Student: The target is a cupin type-2 domain-containing protein from Pseudoxanthomonas dokdonensis.

Its sequence is: MPALAVQKMECAAGQEGDGGWQHPTKAVGEHPAVILGEVDLGQESIQQPGYFLRMRTVTVEPGGVIPYHSHGKRPGIFFMKHGQIKIYVDGCKMPLVLNEGDSVVEDHRIKHFARNETDDVAILLVADIHQ

The starting design, an 89-residue minibinder, is: QRIEVPDSVYDAVEEVLKKNPELSFALPYIAEIRRLKKEGASLSEVGRYLRHIKSQAEDFEDQYPDLIKEIQKQVKIVRALIEKEKALQ

The predicted pose of the binder on its target:
């Protein structure tokens, strides 16, 4: 198996279904993101005025929560730089568990929330496109 | 020839964020933007953080369409300032 795993926002085999989770609406223990870089896609060969590719760090304290949201307007990929995060995805009975070194694709099909259910900080590197 | 973001931009965004508990997650970004500006951050850097606030707040556009439009308006003001600064270079 490769040392790094790429996960899609898909349920584990046999885990499709309704998890019954309450959808948190407020962030808890989420630090302000640090913007690491940005590309103005209107100035690049793909010529997408008004769109930007950015990369940022997202830091979530132990017990912290990233509230329920979608990626219809900001598709992206994130990578677990440190710690563990659980992703609660609509349509799955169990959360996806992402450990350090894992990455995942987030596109228009995804509605989810995330929790850091560990005693350590979780640090995500997030690349996305937004307007 | 230094172009500055008017404080009214930060104030307007902050007011929207304060009015709505689901948007309050972004209040620390306004504080960070004000700090970065005092430390000499460029218009482009400020713009990146304001667009970040906007993109995250847009997750709630269905619930708060008028408030999201206000944030979008302020981001457009800063974009225009960035373009003006580039033209003066």

How does it sit?

Tutor: Mostly on its third helix. There, binder R48, Y49, R51, H52 and S55 lie against target strand residues I35, E38, F52, R54 and H130. Further along, binder E58, D59 and E61 meet a positively charged target loop carrying H69, K73 and R74. From the second helix, binder P28 and Y29 rest on target P32. All structures and outcomes here are computed, and no affinity is measured.

Student: With that design as the baseline, what does E22→S/K54→P do to the binder?

Tutor: It is predicted to be neutral, so the baseline stays. Binder position 22 leaves target T25, and position 54 loses its hydrogen bond to the backbone of target Q131. Binder D59 also loses its salt bridge to target R74, but new hydrogen bonds form along that loop and may compensate.

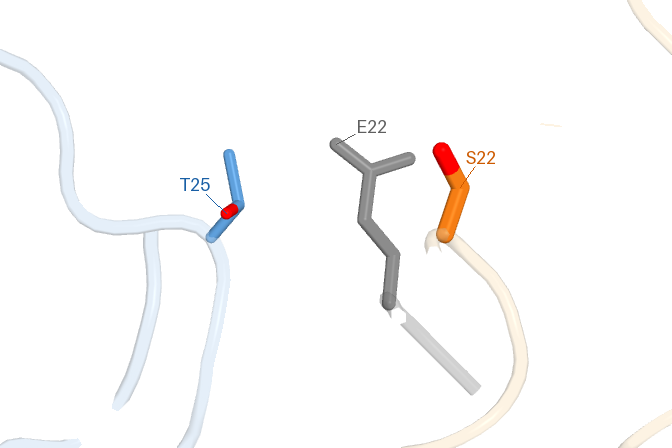
Binder E22→S near target T25, with the old side chain gray, the new one orange and target residues blue. Each close-up shows one of several predicted models, with close polar atoms joined by dashes; a bond that most other predictions lack is treated as absent in the text.

Student: What about E22→F/R48→Q/D59→T/K86→L?

Tutor: The modelled interface deteriorates, and the binder has no reliable placement. In the baseline, binder R48 lies against target I35 and E38, and binder D59 pairs with target R74. Removing both charges may spoil the electrostatic match, though no single substitution can be blamed.

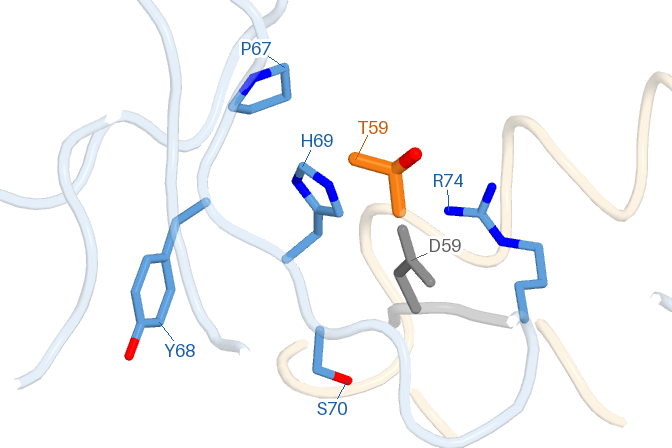
Binder D59→T beside target H69, S70 and R74.

Student: And P21→F/Y29→A/R51→N/K86→Q?

Tutor: That variant is predicted to be deleterious, with its position on the target uncertain. Alanine removes the binder ring that covers target P32 and A33. Asparagine is shorter than binder R51 and uncharged, so it cannot keep the salt bridge to target E38. Either loss could matter.

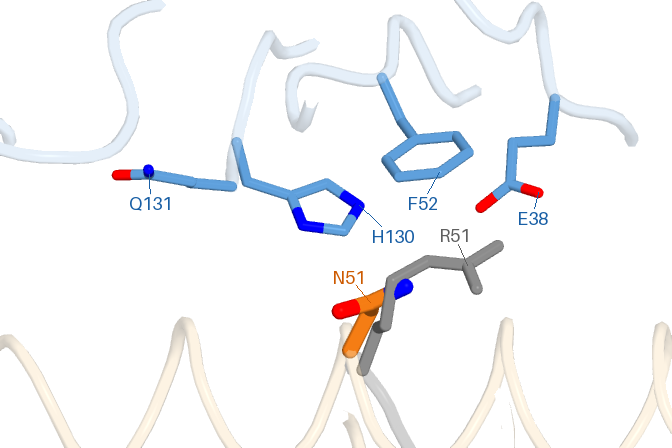
Binder R51→N, overlaid on the baseline pose, with target E38, F52, H130 and Q131.

Student: How does R51→K/Q56→E/D59→L fare?

Tutor: The modelled interface deteriorates, and no dependable arrangement emerges. Lysine keeps the charge of binder R51 but lacks the flat guanidinium group, which may suit target F52 and H130. Binder Q56 and D59 both bond to target R74 in the baseline, and leucine offers it no polar side chain.

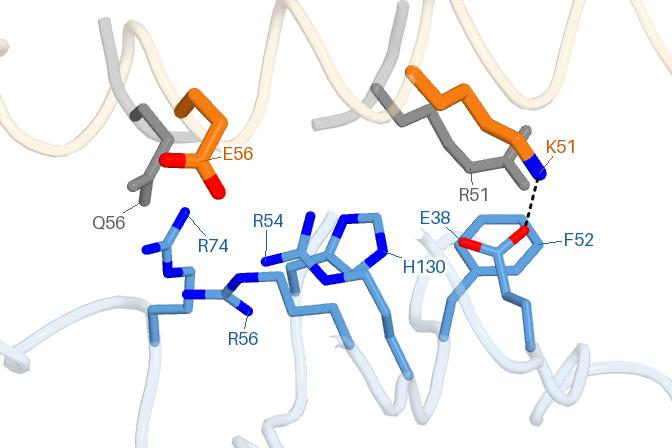
Binder R51→K/Q56→E among target E38, F52, R54, R74 and H130.

Student: What happens with R48→K/E58→P/D59→E?

Tutor: It is predicted to be deleterious, and the docking is unclear. Positions 48 and 59 keep their charges but change shape. Proline replaces the binder glutamate lying against target K73 and, lacking a backbone NH, could distort the helix.

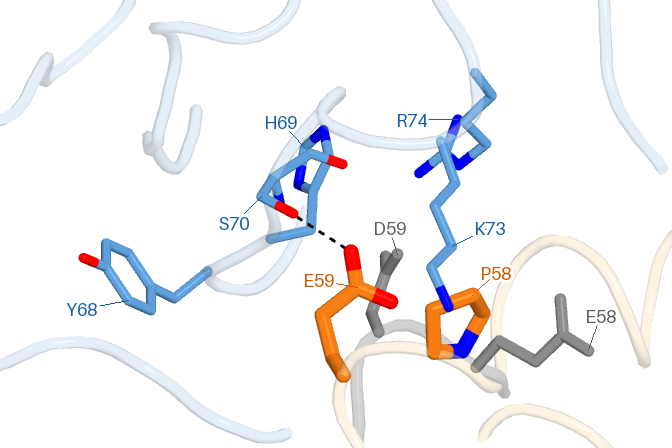
Binder E58→P/D59→E beside target H69, S70, K73 and R74.

Student: Suppose we take Y29→L/Y49→F.

Tutor: The modelled interface deteriorates, leaving the binding mode unresolved. Binder Y29 covers target P32 and hydrogen bonds to the backbone of target A33, while binder Y49 lies on target I35. Both replacements stay hydrophobic but drop a hydroxyl, so polar contacts or ring shape may count in this design.

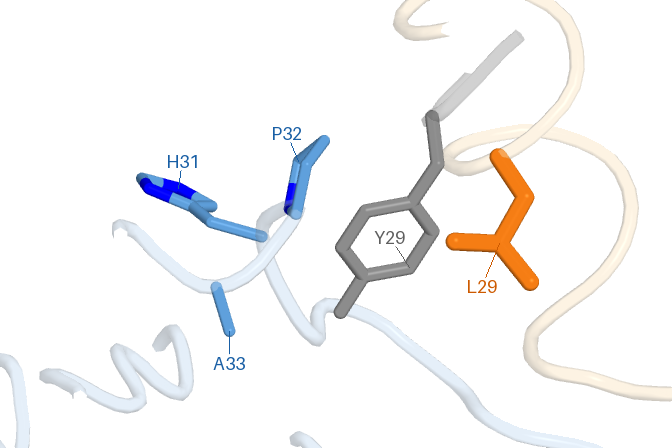
Binder Y29→L, overlaid on the baseline pose, with target H31, P32 and A33.

Student: What of H52→N/D59→S/E61→G?

Tutor: This combination is predicted to be deleterious, with no trustworthy pose. It shortens binder H52, which touches target I35, R54 and R56, and removes the acids that pair with target R74 and K73. Their separate effects cannot be read from this result.

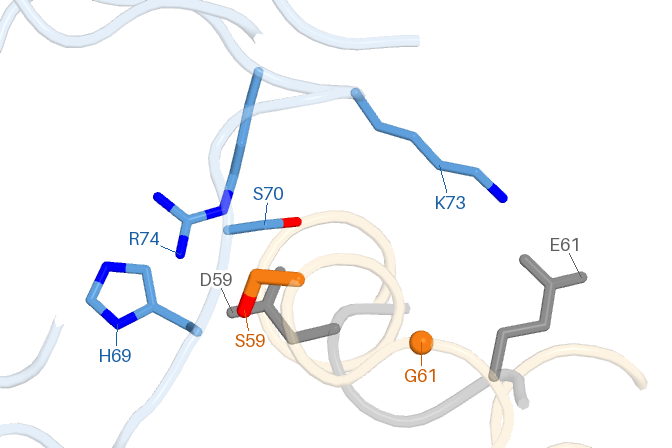
Binder D59→S/E61→G near target H69, S70, K73 and R74.

Student: And Y29→F/R51→K/Q56→R/E61→A?

Tutor: The modelled interface deteriorates, and the complex is poorly defined. Alanine gives up the salt bridge to target K73, while arginine puts a positive charge where binder Q56 bonds to target R74. Repulsion is plausible, though the changes at binder 29 and 51 may also contribute.

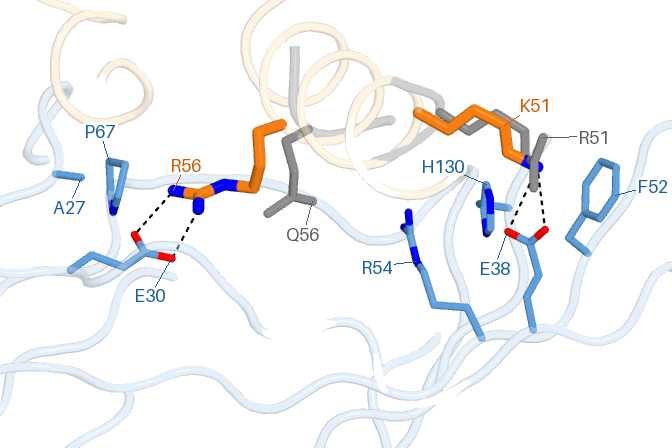
Binder R51→K/Q56→R with target E30, E38, F52, R54 and H130.

Student: What does L43→P/H52→N/P65→K do?

Tutor: It is predicted to be deleterious, and the binder finds no convincing position. Of these binder residues, only H52 steadily contacts the target. Asparagine may be too short to cover target I35, or proline at 43 may disturb the third helix.

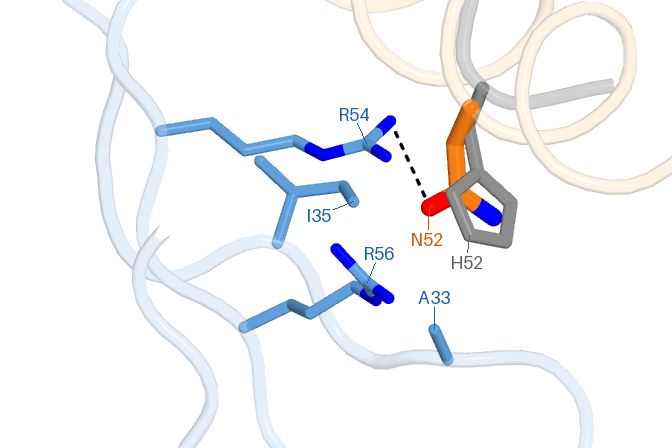
Binder H52→N near target A33, I35, R54 and R56.

Student: How about G40→K/D59→S?

Tutor: The modelled interface improves, and this becomes the baseline. Binder S59 still touches target H69 and trades the salt bridge with target R74 for a hydrogen bond. It also bonds to target S70, including backbone to backbone. Binder F60 gains target P67, while binder Y29 loses its hold on target P32 and A33.

Serine's small size may let the chains approach closely. Binder K40 makes no steady contact, but an indirect contribution remains possible. Since D59→S also appears in a deleterious variant, its companions evidently matter.

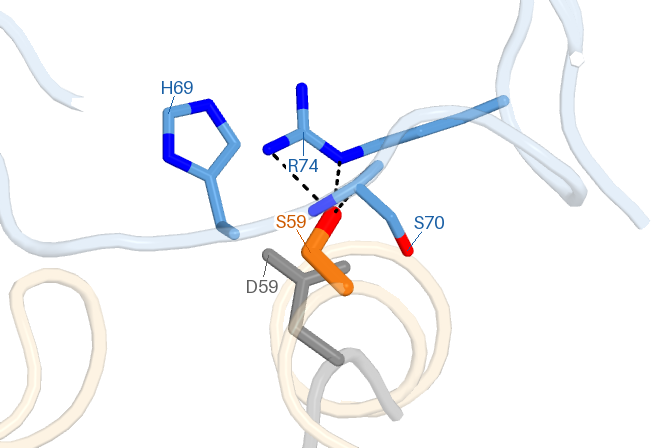
Binder D59→S with target H69, S70 and R74.

Student: From there, what about E15→K/L23→F/L27→D/P28→D?

Tutor: It is predicted to be strongly beneficial, and all four substitutions carry forward. Binder D28 rests on target P32 as proline did, and the other three make no steady contact. The visible gain is at unchanged binder F25, which now lies against target A27, E30 and H31, while binder E22 lets go of target K26 and A27. The substitutions may reshape the loop to present that ring, but none is tested alone.

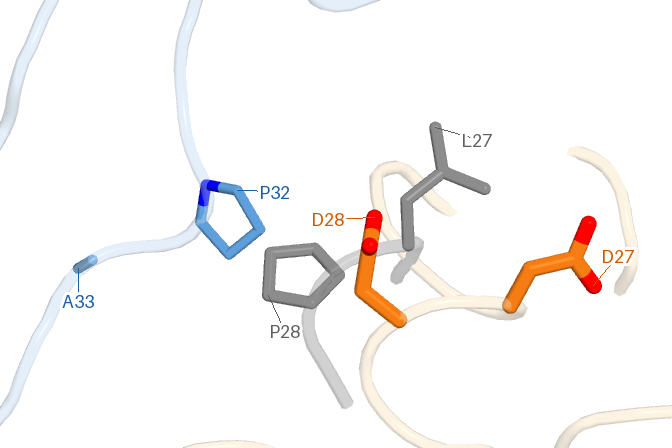
Binder L27→D/P28→D near target P32 and A33.

Student: What comes of I53→V/F60→Y/A80→E?

Tutor: The prediction is neutral, and the baseline is kept. Tyrosine at binder 60 sits on target P67 and H69 just as phenylalanine does, suggesting that the ring does the work. Binder positions 53 and 80 have no steady target contact before or after.

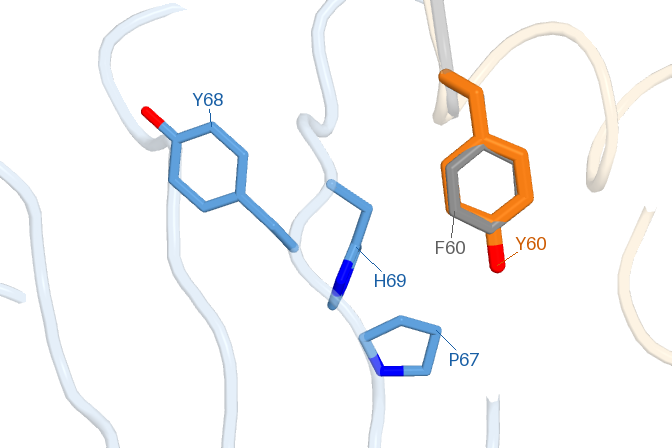
Binder F60→Y against target P67, Y68 and H69.

Student: And S24→G/R51→Y/K54→P/E61→L?

Tutor: The modelled interface deteriorates sharply, and no pose can be trusted. The substitutions remove the charges behind the salt bridges from binder R51 to target E38 and from binder E61 to target K111. Binder S24 and K54 also hydrogen bond to the target backbone in the baseline. K54→P is tolerated in an earlier, neutral variant, so I suspect the lost charges more.

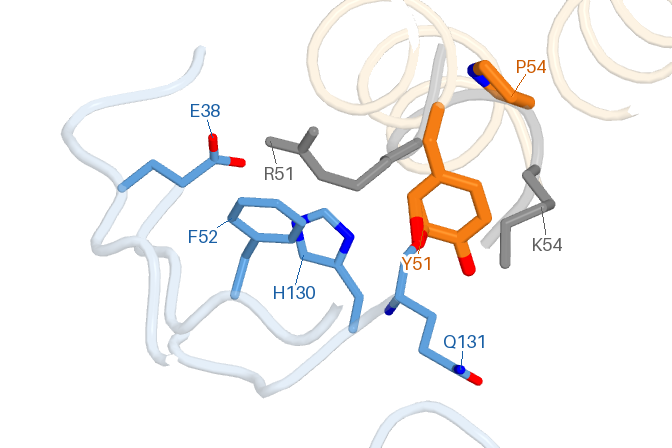
Binder R51→Y/K54→P with target E38, F52, H130 and Q131.

Student: What does S55→W/S59→D give?

Tutor: It is predicted to be strongly deleterious. Tryptophan lies across target F52, R54 and H130, replacing serine's hydrogen bond to that arginine. The pose shifts, and binder R51 comes off target H130 and Q131. Binder D59 regains the salt bridge to target R74 but loses target H69 and S70. The bulky ring may displace the helix, and the new contacts do not make up for the losses.

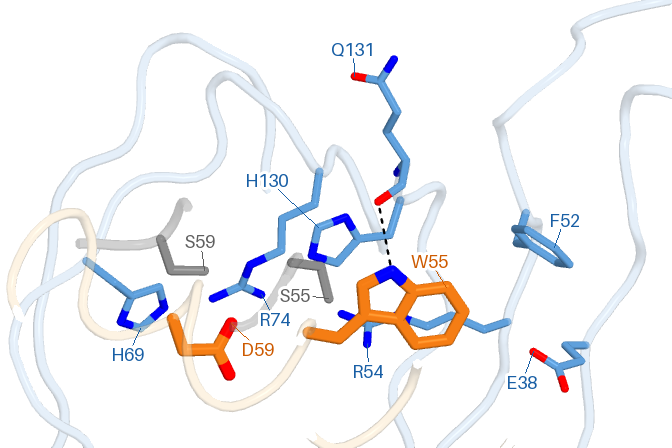
Binder S55→W/S59→D with target F52, R54, H69, R74 and H130.

Student: And R48→M/S59→H?

Tutor: The modelled interface deteriorates substantially. Methionine still touches target I35 and E38, though it has no charge to complement the glutamate. Histidine contacts target H69 and R74 but loses the backbone bond to target S70, and binder E58 leaves target K73. Crowding at that loop is a plausible cause, alongside the lost charge.

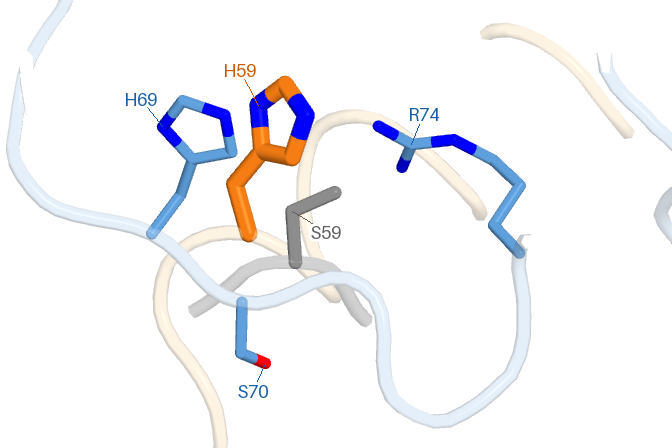
Binder S59→H beside target H69, S70 and R74.

Student: How does Q56→Y/S59→N/F60→L/E61→L turn out?

Tutor: It is predicted to be strongly deleterious. Tyrosine loses the hydrogen bond to target R56 and only grazes the surface. Binder N59 keeps its bonds to target S70 and R74, but both it and binder L60 lose target H69. Binder L61 touches target Y68 and S70 without the salt bridge to target K111. Greasy contact seems a poor exchange for polar pairing here.

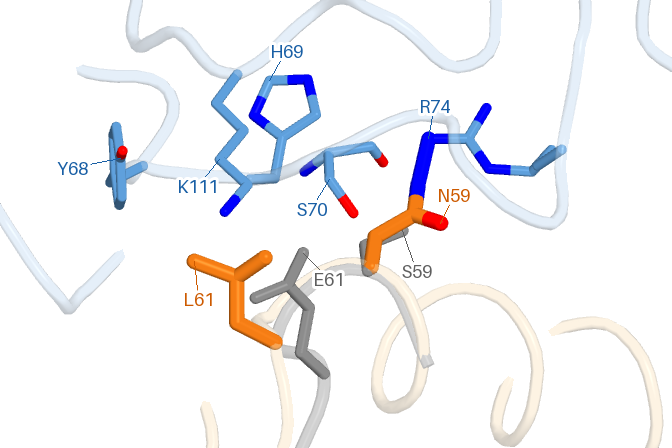
Binder S59→N/E61→L with target Y68, H69, S70, R74 and K111.

Student: What about F25→H/S59→N?

Tutor: The modelled interface deteriorates. Histidine keeps target H31 and P32 but loses target A27 and E30, which phenylalanine reaches. Binder N59 retains serine's contacts, although binder E61 lies less closely against target K111. The smaller, more polar ring at 25 is a likely contributor, but asparagine cannot be cleared.

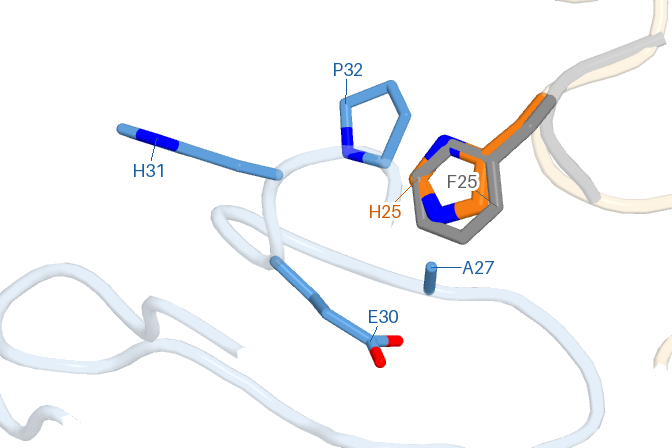
Binder F25→H with target A27, E30, H31 and P32.

Student: And S24→I/D28→H/H52→Q?

Tutor: This variant is predicted to be beneficial and becomes the baseline. Binder I24 exchanges a hydrogen bond to the backbone of target A27 for nonpolar contact with target A27 and P67. Binder H28 stays on target P32. Binder Q52 keeps target I35 and adds a hydrogen bond to the backbone of target A33, perhaps through a reach that asparagine lacks. Binder R51 also gains a hydrogen bond to target H130, while binder Q56 loses its bond to target R56. The credit belongs to the set.

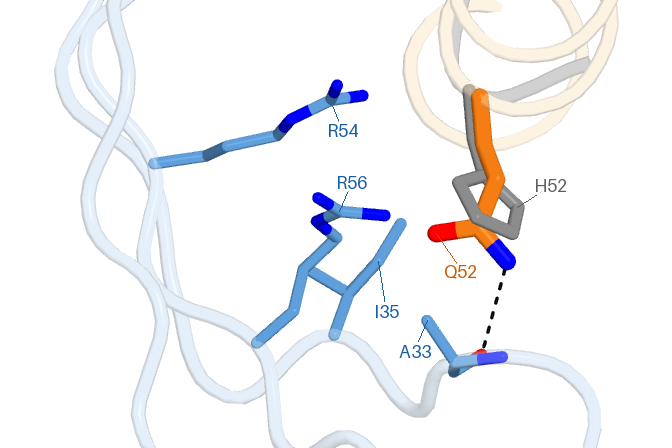
Binder H52→Q with target A33, I35, R54 and R56.

Student: What happens with H28→Y/Q52→W/E58→Q/E61→W?

Tutor: The modelled interface deteriorates markedly. Binder Y28 and Q58 keep their predecessors' contacts. Binder W52 gives up target A33 and extends to target E38 and H130, apparently displacing binder arginines: R48 loses target I35 and its salt bridge to target E38, and R51 comes away from target H130. Binder W61 spreads over the target loop from Y68 to S70 but cannot form a salt bridge with target K111.

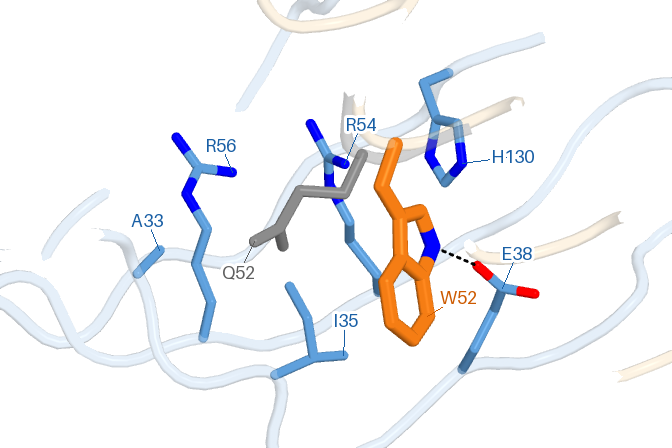
Binder Q52→W with target A33, I35, E38 and H130.

Student: Which design is best overall?

Tutor: The one carrying E15→K/L23→F/S24→I/L27→D/P28→H/G40→K/H52→Q/D59→S. Its modelled interface is confident and far better than the starting one.

Its sequence is: QRIEVPDSVYDAVEKVLKKNPEFIFADHYIAEIRRLKKEKASLSEVGRYLRQIKSQAESFEDQYPDLIKEIQKQVKIVRALIEKEKALQ

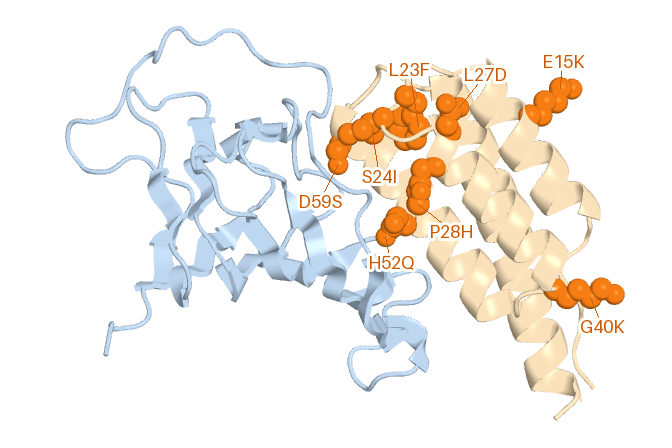
The final complex, with the target pale blue, the binder pale orange and side chains that differ from the start as orange spheres.

Student: So what does this target want from a binder?

Tutor: Along the target's strands, the predictions favor arginines at binder 48 and 51, pairing with target E38 and lying against target I35, F52 and H130. Beside them, they favor glutamine at binder 52 to reach the backbone of target A33, and serine at 55 to bond to target R54.

At the target's loops, they favor serine at binder 59, close to target S70 and R74, an aromatic ring at 60 on target P67 and H69, and glutamates at 58 and 61 near target K73 and K111. Hydrophobic binder I24 and F25 cover target A27, P32 and P67, while binder 28 touches target P32 with quite varied side chains.

The predictions disfavor tryptophan at binder 52 or 55, residues larger than serine at 59, and replacing the side chains that form the salt bridges at 48, 51 and 61. Every variant changes several positions, so these preferences are inferences from combinations.